# Designing a nanobody against a Marasmiaceae epoxide hydrolase

The target, an epoxide hydrolase from Marasmiaceae: MTTTAERDALISVLCQSWHWDSNDEHMIIFEAGGTGQLISRAEMNVWIASQFIWKALDSTSAPVSRNQLCIEMQLTETRVPPWDSPSFTGRINEQVLTREAFVPKLYVITLERGTFLTSLDTQYKHKGGPEYSFQMTFDRSPYPPREEWREPEGGPETLKIWEKKTFCAGKIEGGEKKSWFKNLFQ

The starting nanobody, numbered sequentially along its chain: QVQLVESGGGLVQAGGSLRLSCAASGFIFGLSAMGWYRQAPGKEREFVAAILSGGDDTYYADSVKGRFTISRDNAKNTVYLQMNSLKPEDTAVYYCAVVDLSSRDPSKYKMYWGQGTQVTVSS

Co-folded model of the target and the binder:
């Protein structure tokens, strides 16, 4: 259904930094060339700082709309900066996740253009929070589900890491954030 | 190939209502902004209303605020303009417009236009 040019445009939008919150505690980055980064942290704790590999799949008939992509994504044990430093001693990635977290998984993602708050700010109705011009929604969280955590009961359970599936990108900077859309038309 | 086809225009009495539709194709509807302009005889084309594809962001010209409502159906790739409390000064050709927002580079935003549909409001 989606043309090659449309699919390339979706991939171009995908390849940027995506935020669940405005403090970069829970974020995902897609990079051209088939790599990316998945991060989940809070205060002094880091649970996931994984380089992942990904590819866009040719749709068989799974996507129902033209603003969706089907992707394969596989977390790796490879640590991303700054948590790849020899001086970092925390337990992350394979030390907190089971082996099942690192198998390839299929996702359908939806990409939208608009004016968005982060998922965190939406939950707390922080109307004055930073605004973003893109939103990405996974059909299921890119974070491993609860059963793929070795010790989910503490911080991961409190933060509901495995429920986080809506991210935003393209922070709207400058004075009249709300007027950027209005200016498209005059 | 971007295509925009307006429908729903016609003749209506003052105080009446009409609903315009714009069927859209040839771009990623979920990565766009769409809107309506109008042009009365002897006047320049003027902005009426706009909506972003994501979220519920809308924007209206002051002359139609409170009377007109823009909406969308992403499953049908269609945008609507519900026009209530119509006045003779609303008489114009109404044009659907789209801005393709699939690029992160604002210099690549391009606006496309439909052919227009006539709305005539009689007193």
């Amino acid at each position: 259904m989606t043309t090659t040019a449309e699919r390339d445009a979706l991939i171009s939008v995908l390849c940027q930094s995506w935020h669940w919150d405005s403090n970069d505690e829970h974020m995902i980055i897609f990079e051209a060339g088939g790599t990316g980064q998945l991060i989940s942290r809070a205060e002094m704790n880091v649970w996931i700082a994984s380089q992942f590999i990904w590819k866009a799949l040719d749709s068989t008939s799974a996507p129902v709309s033209r603003n969706q992509l089907c992707i394969e994504m596989q977390l790796t044990e490879t640590r991303v900066p700054p948590w790849d430093s020899p001086s970092f001693t925390g337990r992350i990635n394979e030390q907190v996740l089971t082996r099942e977290a690192f198998v390839p998984k299929l996702y359908v993602i939806t990409l939208e253009r608009g004016t968005f708050l982060t998922s965190l700010d939406t939950q707390y109705k922080h109307k004055g929070g930073p605004e973003y011009s893109f939103q990405m929604t996974f059909d299921r969280s890119p974070y491993p589900p609860r059963e793929e955590w070795r010790e989910p009961e503490g911080g991961p359970e409190t933060l509901k890491i495995w429920e986080k599936k809506t991210f935003c990108a393209g922070k709207i900077e400058g004075g009249e954030k709300k007027s950027w859309f209005k200016n498209l038309f005059q | 190939q971007v295509q925009l086809v307006e429908s729903g225009g016609g003749l209506v009495q003052a105080g009446g209502s009409l609903r315009l539709s714009c069927a859209a194709s040839g771009f990623i509807f979920g990565l766009s902004a769409m809107g309506w302009y109008r042009q009365a005889p002897g006047k320049e084309r003027e902005f009426v209303a706009a909506i972003l594809s994501g979220g519920d962001d809308t924007y209206y010209a002051d002359s139609v605020k409170g009377r007109f409502t823009i909406s969308r159906d992403n499953a049908k790739n269609t945008v609507y303009l519900q026009m209530n409390s119509l006045k003779p000064e609303d008489t114009a050709v109404y044009y659907c417009a789209v801005v393709d927002l699939s690029s992160r580079d604002p210099s690549k935003y391009k606006m496309y236009w439909g052919q227009g549909t006539q709305v005539t409001v009689s007193s």

All structures and binding effects described here are computer predictions, not measurements.

## The binder's CDR loops

Is the target predicted to be bound less tightly after G30R and G35D? Yes, far less tightly. In CDR1, G30 forms a backbone hydrogen bond with the target's R113, and G35 lightly touches its F185. The candidate cannot be placed reliably on the target. Charged side chains may not fit where glycine sat, but neither replacement can be blamed individually.

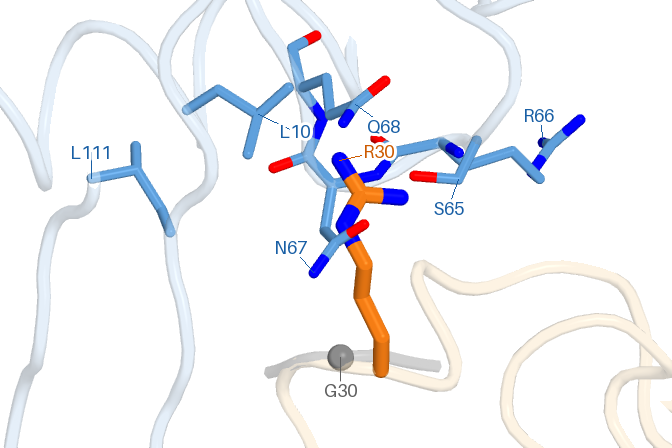
G30R near the target's L10, R66 and N67, with the candidate laid onto the earlier pose (old side chain gray, new one orange, target residues blue). Throughout, dashed lines are the polar contacts of just the one model drawn; the discussion ignores those that don't recur across predictions.

Do L52S and T58G in CDR2 help, hurt or leave predicted binding alone? They hurt badly, leaving no dependable pose. The binder's L52 rests against the target's G114, W180 and F181, while T58 only grazes F181. Losing leucine's cover of those aromatic rings is a plausible cause, though the glycine may also loosen the backbone.

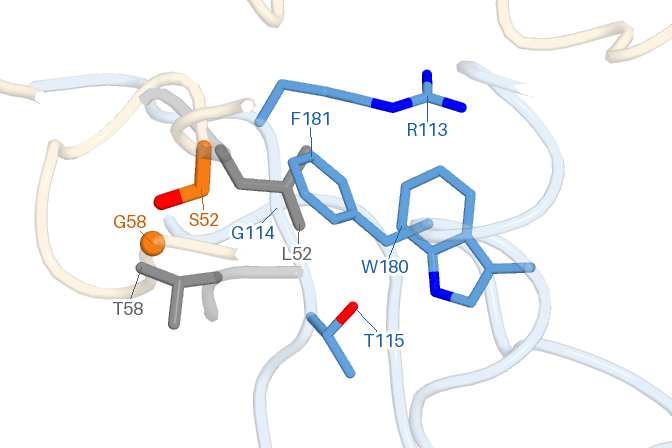
L52S and T58G beside the target's G114, W180 and F181.

Would swapping the incumbent, still the starting design, for M111K improve predicted binding? No, it is a large setback. This CDR3 methionine lies against the target's F185, and with lysine the complex is too uncertain for the contacts to explain why.

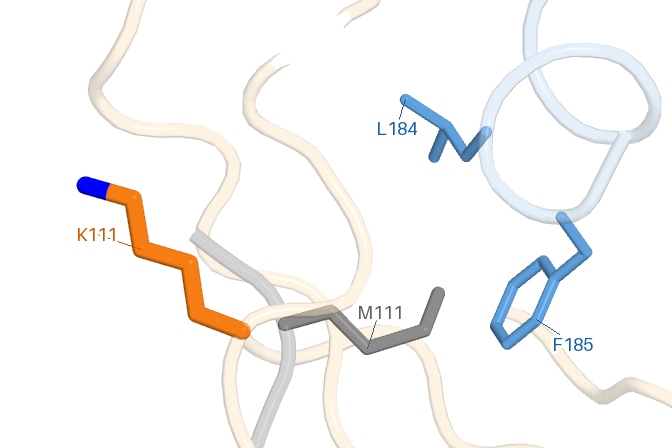
M111K by the target's L184 and F185, with the candidate laid onto the earlier pose.

Does I28L disrupt the modelled association? No, it is about the same, so the incumbent stays. In CDR1, I28 meets the target's E6, L10 and N67. Leucine keeps E6 and L10 and trades N67 for R66, suggesting that a similarly sized hydrophobic side chain serves equally well.

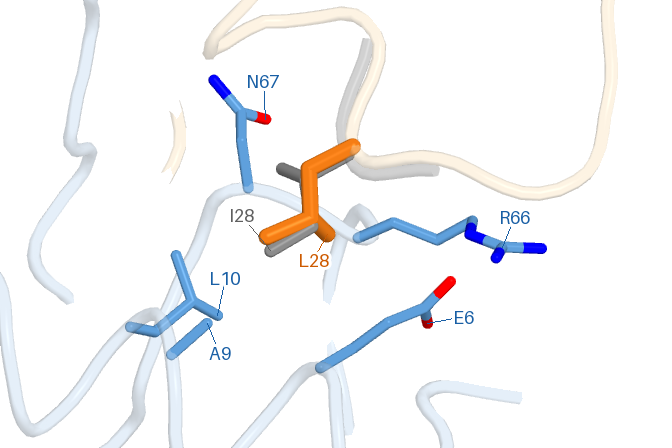
I28L among the target's E6, L10, R66 and N67.

Is the D57P candidate expected to hold onto the target as well as the incumbent? No, it holds on less well. The CDR2 aspartate hydrogen bonds to the side chain and backbone of the target's T115 and leans against F181. Proline only brushes those residues, and its lack of a polar side chain probably accounts for the loss.

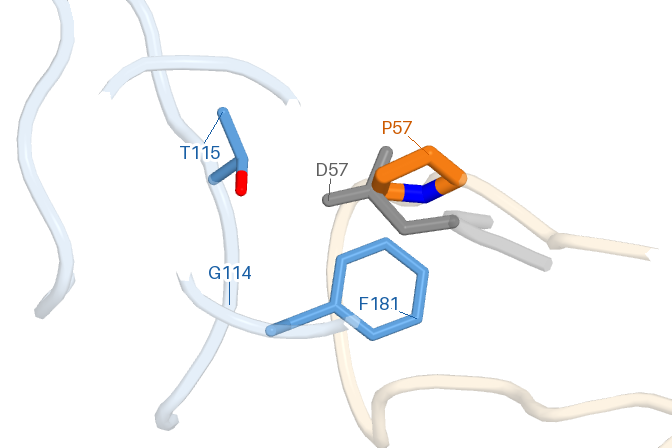
D57P next to the target's T115 and F181.

Would a candidate with S53I and S102P be preferred for engaging the target? No, the incumbent is predicted to bind far better. S53 in CDR2 just reaches the target's R113, and S102 in CDR3 skims its A9 and V13. The candidate has no trustworthy pose. Either added bulk or proline's rigidity could disturb the neighboring binder residues that hydrogen bond to R113.

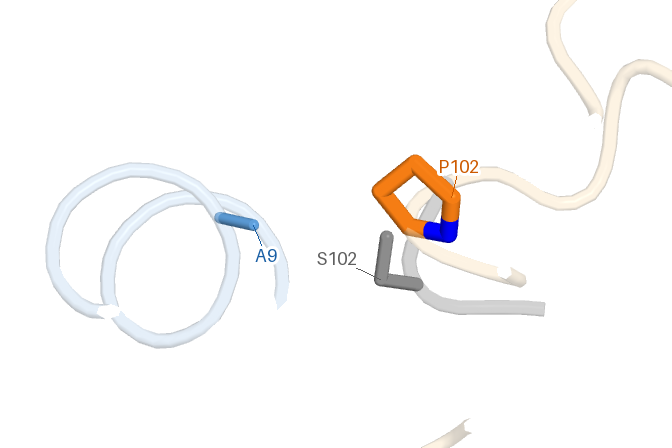
S102P near the target's A9.

Does I28V loosen the predicted grip? Yes, the target is held less tightly. Valine retains this CDR1 position's contacts with the target's E6, L10 and N67, and the binder's L31 now also meets L10. The contacts alone do not explain the decline. Since leucine is tolerated, the smaller valine may simply fill the space less well.

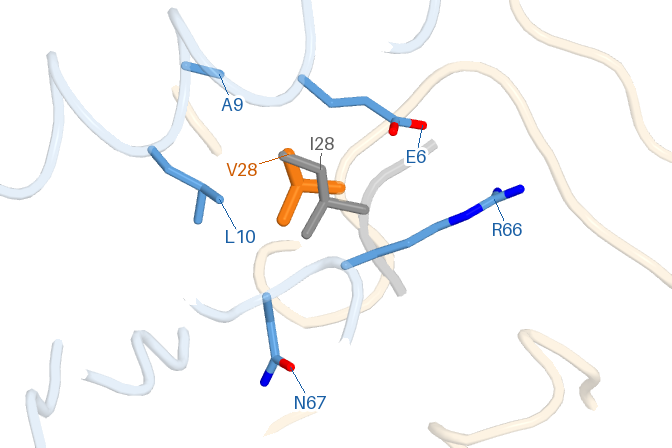
I28V among the target's E6, L10 and N67.

## Near the target's F116 and F185

Is G55S helpful, harmful or neutral for predicted binding? It is helpful, and the candidate becomes the incumbent. The CDR2 glycine makes only faint contact with the target's F116. Serine nestles against G114 and F116 and hydrogen bonds to the backbone of T115. A small polar side chain seems well suited to pairing with this loop's backbone without crowding it.

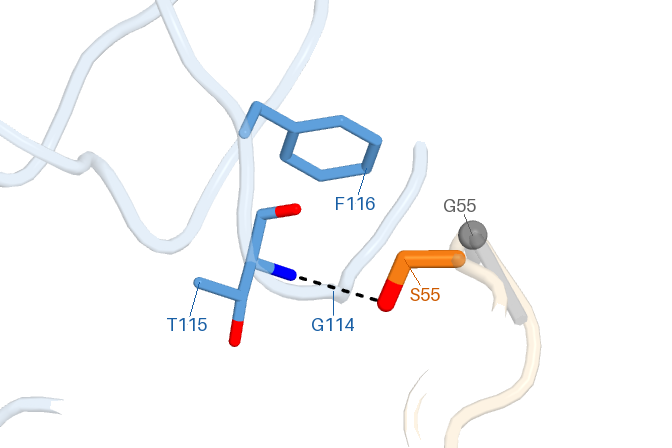
G55S against the target's G114, T115 and F116.

Would adding M111K to the incumbent, which now carries S55, improve predicted binding? Yes, it is an improvement and is kept. Methionine's close contact with the target's F185 gives way to light contact with L184, F185 and Q186, which does not explain the gain. The same CDR3 replacement fares very badly without S55, so its effect appears to depend on the background. Perhaps a better anchored CDR2 makes that methionine dispensable.

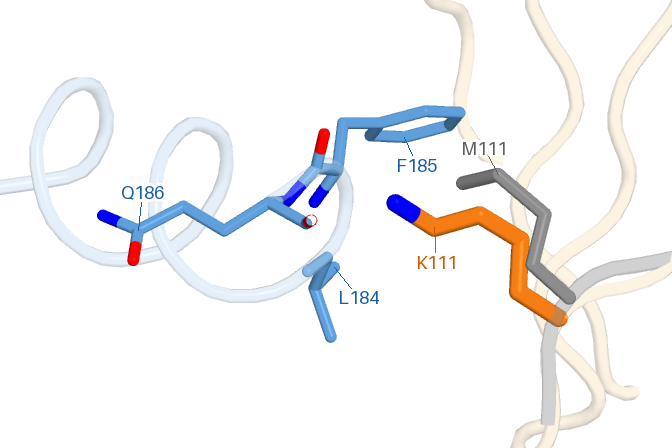
M111K beside the target's L184, F185 and Q186.

## Around the target's R113 and its neighboring helices

Do L52D and L101Y disrupt the modelled association? Yes, severely, and no credible pose emerges. L52 in CDR2 covers the target's G114, W180 and F181. L101 in CDR3 lies against its R113 and L184 and hydrogen bonds to R113 through the backbone. Aspartate is a poor partner for aromatic faces, and tyrosine may be too large. Both candidates that make position 52 polar fare badly, but neither isolates that replacement.

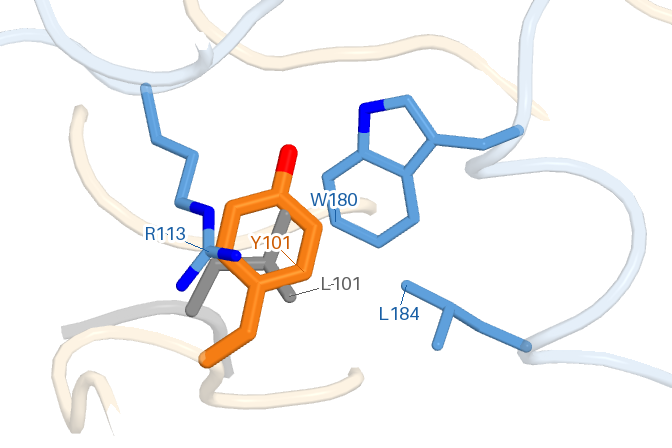
L101Y by the target's R113, W180 and L184.

With M34L and R104V, is the binder expected to hold on as well as before? Yes, even better, and both replacements are carried forward. Position 34 in CDR1 grazes the target's F185 either way. In CDR3, R104 hydrogen bonds to the backbone of the target's S12 and contacts V13, Q16 and F134, whereas valine keeps only Q16 and F134. A compact side chain may settle there more easily than a long charged one, but the contacts show no clear gain, and neither replacement can take sole credit.

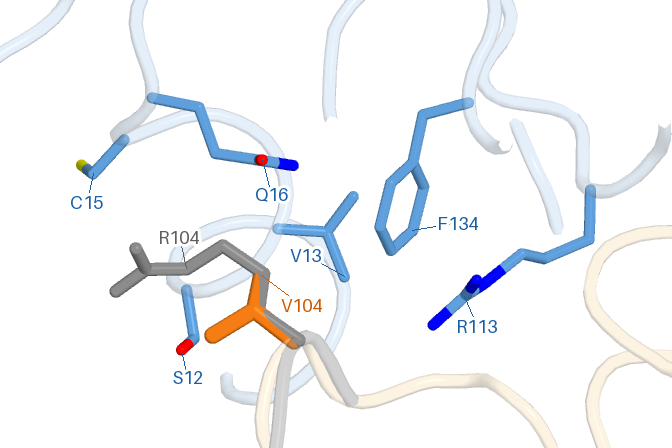
R104V near the target's S12, V13, Q16 and F134.

Would the S102W candidate be preferred over the incumbent? No, the incumbent binds far better in the prediction. The CDR3 serine lightly touches the target's A9 and V13, while tryptophan presses against A9. The large ring may crowd this helix, so closer contact need not mean a better fit.

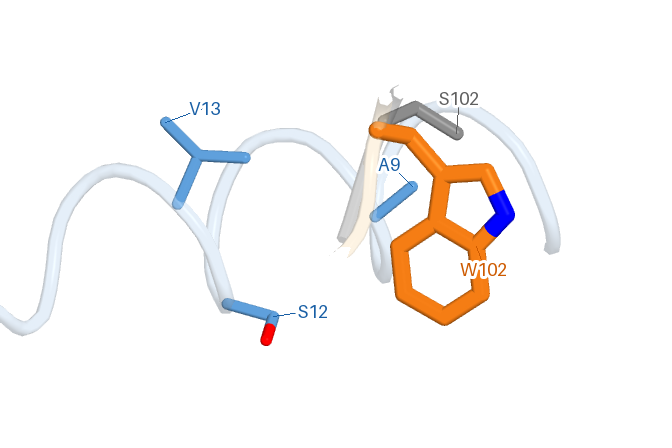
S102W facing the target's A9, S12 and V13.

Is the target predicted to be bound less tightly after L34P and V104T? No, about equally tightly, and the incumbent stays. Proline in CDR1 brushes the target's F185 as leucine does, and threonine in CDR3 keeps valine's contacts with Q16 and F134. Threonine and valine have similar shapes, so size may matter more than polarity at 104, unless the two replacements offset each other.

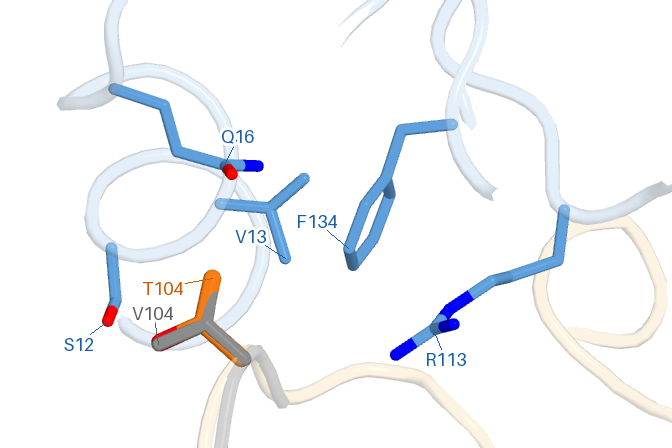
V104T next to the target's Q16 and F134.

## Where CDR1 and CDR3 meet the target

Does G26F help, hurt or make no difference to predicted binding? It hurts greatly. The CDR1 glycine only skirts the target's E6 and R66. Phenylalanine lies against R66 and hydrogen bonds to it through the backbone, and the binder's K111 gains a hydrogen bond to the backbone of the target's L184. These gains do not explain the drop, though the loop may need glycine's flexibility.

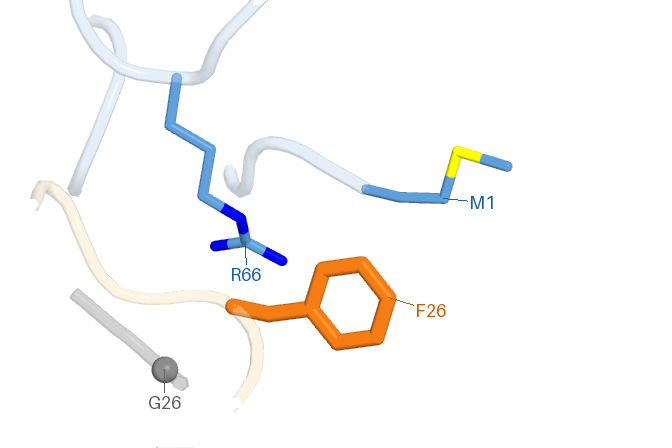
G26F near the target's M1 and R66, with the old binder laid onto the new pose.

Would exchanging the incumbent for A33E improve predicted binding? No, it is a setback. The CDR1 alanine sits against the target's F185. Glutamate instead contacts S179 and F181, hydrogen bonding to S179 and to the backbone of W180 and F181. The binder's Y37 and F47 now meet F181, and its L31 meets F134. However, Y37 loses its hydrogen bond to the backbone of F185, and F47 and A50 lose their contact with that residue. The charge seems to evict F185 from its hydrophobic pocket, at a cost the new bonds do not repay.

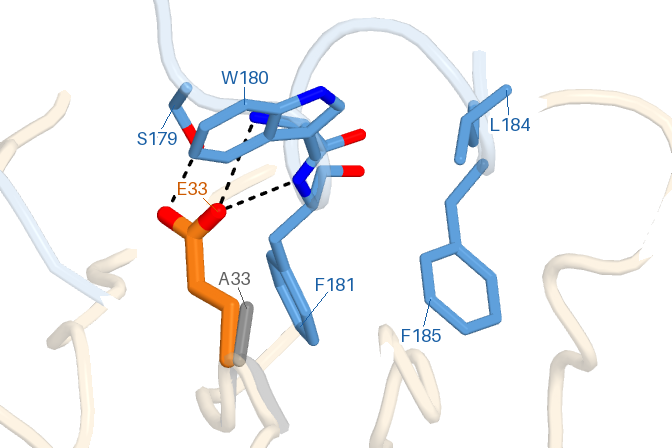
A33E among the target's S179, W180, F181 and F185.

Do S102I and K111V in CDR3 disrupt the modelled association? Yes, severely. Isoleucine presses against the target's A9 and L10, where serine only skims A9 and V13. Valine at 111 keeps lysine's light touch on L184 but not on F185. The binder's D57 gains a hydrogen bond to the target's T115, but its S55 loses contact with F116 and its V104 with Q16. Crowding at 102 may shift the binder, which would fit the tryptophan result, although K111V could contribute.

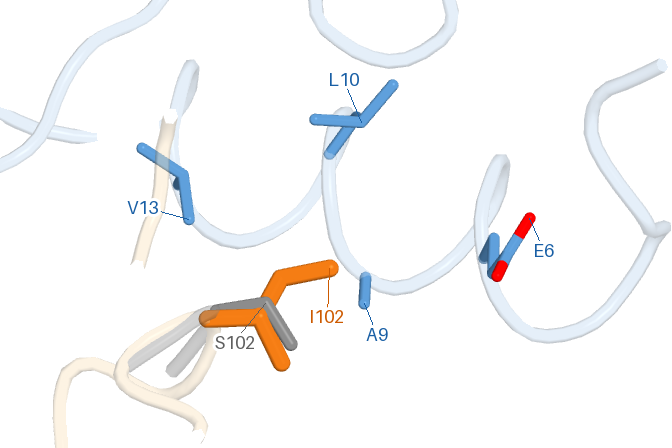
S102I facing the target's A9, L10 and V13.

## What the target asks of a binder

The best design carries M34L, G55S, R104V and M111K. It has a confidently modelled interface and is predicted to bind far better than the starting nanobody.

Its sequence: QVQLVESGGGLVQAGGSLRLSCAASGFIFGLSALGWYRQAPGKEREFVAAILSGSDDTYYADSVKGRFTISRDNAKNTVYLQMNSLKPEDTAVYYCAVVDLSSVDPSKYKKYWGQGTQVTVSS

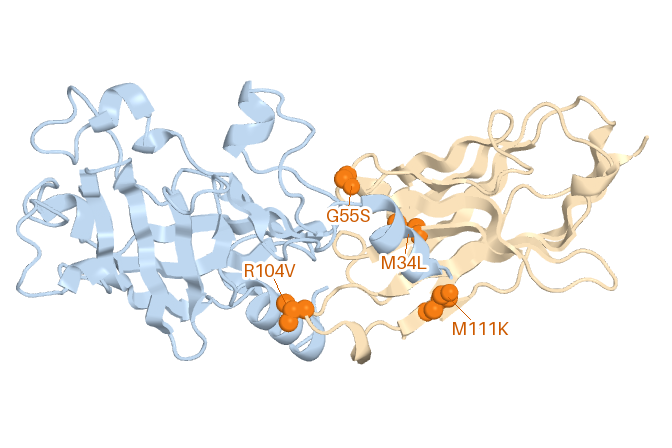
The whole final complex, with the target pale blue, the binder pale orange and the side chains that differ from the start as orange spheres.

The predictions favor a hydrophobic cradle for the target's helix around F181 and F185. The binder's A33, Y37, F47, A50 and V99 surround F185, while L52 and Y59 lie against F181. The target's R113 is the polar anchor, hydrogen bonded by the backbones of G30, G54, L101 and S103 and by the side chain of Y109, with L31 alongside.

Around these anchors, the predictions favor isoleucine or leucine at binder position 28, serine at 55 to pair with the target's T115 backbone, and aspartate at 57, which forms a salt bridge with the target's K177 in the best design. Compact valine or threonine appears to suit 104, though it is only tested alongside replacements at 34. Lysine at 111 is favored only with S55 present.

The predictions argue against phenylalanine at binder position 26, valine at 28, glutamate at 33, proline at 57 and bulk at 102. On the weaker evidence of paired replacements, they also discourage charges at 30 and 35, polar residues at 52 and tyrosine at 101. Preserving the fit around the target's F185 and R113 appears to matter more than adding contacts.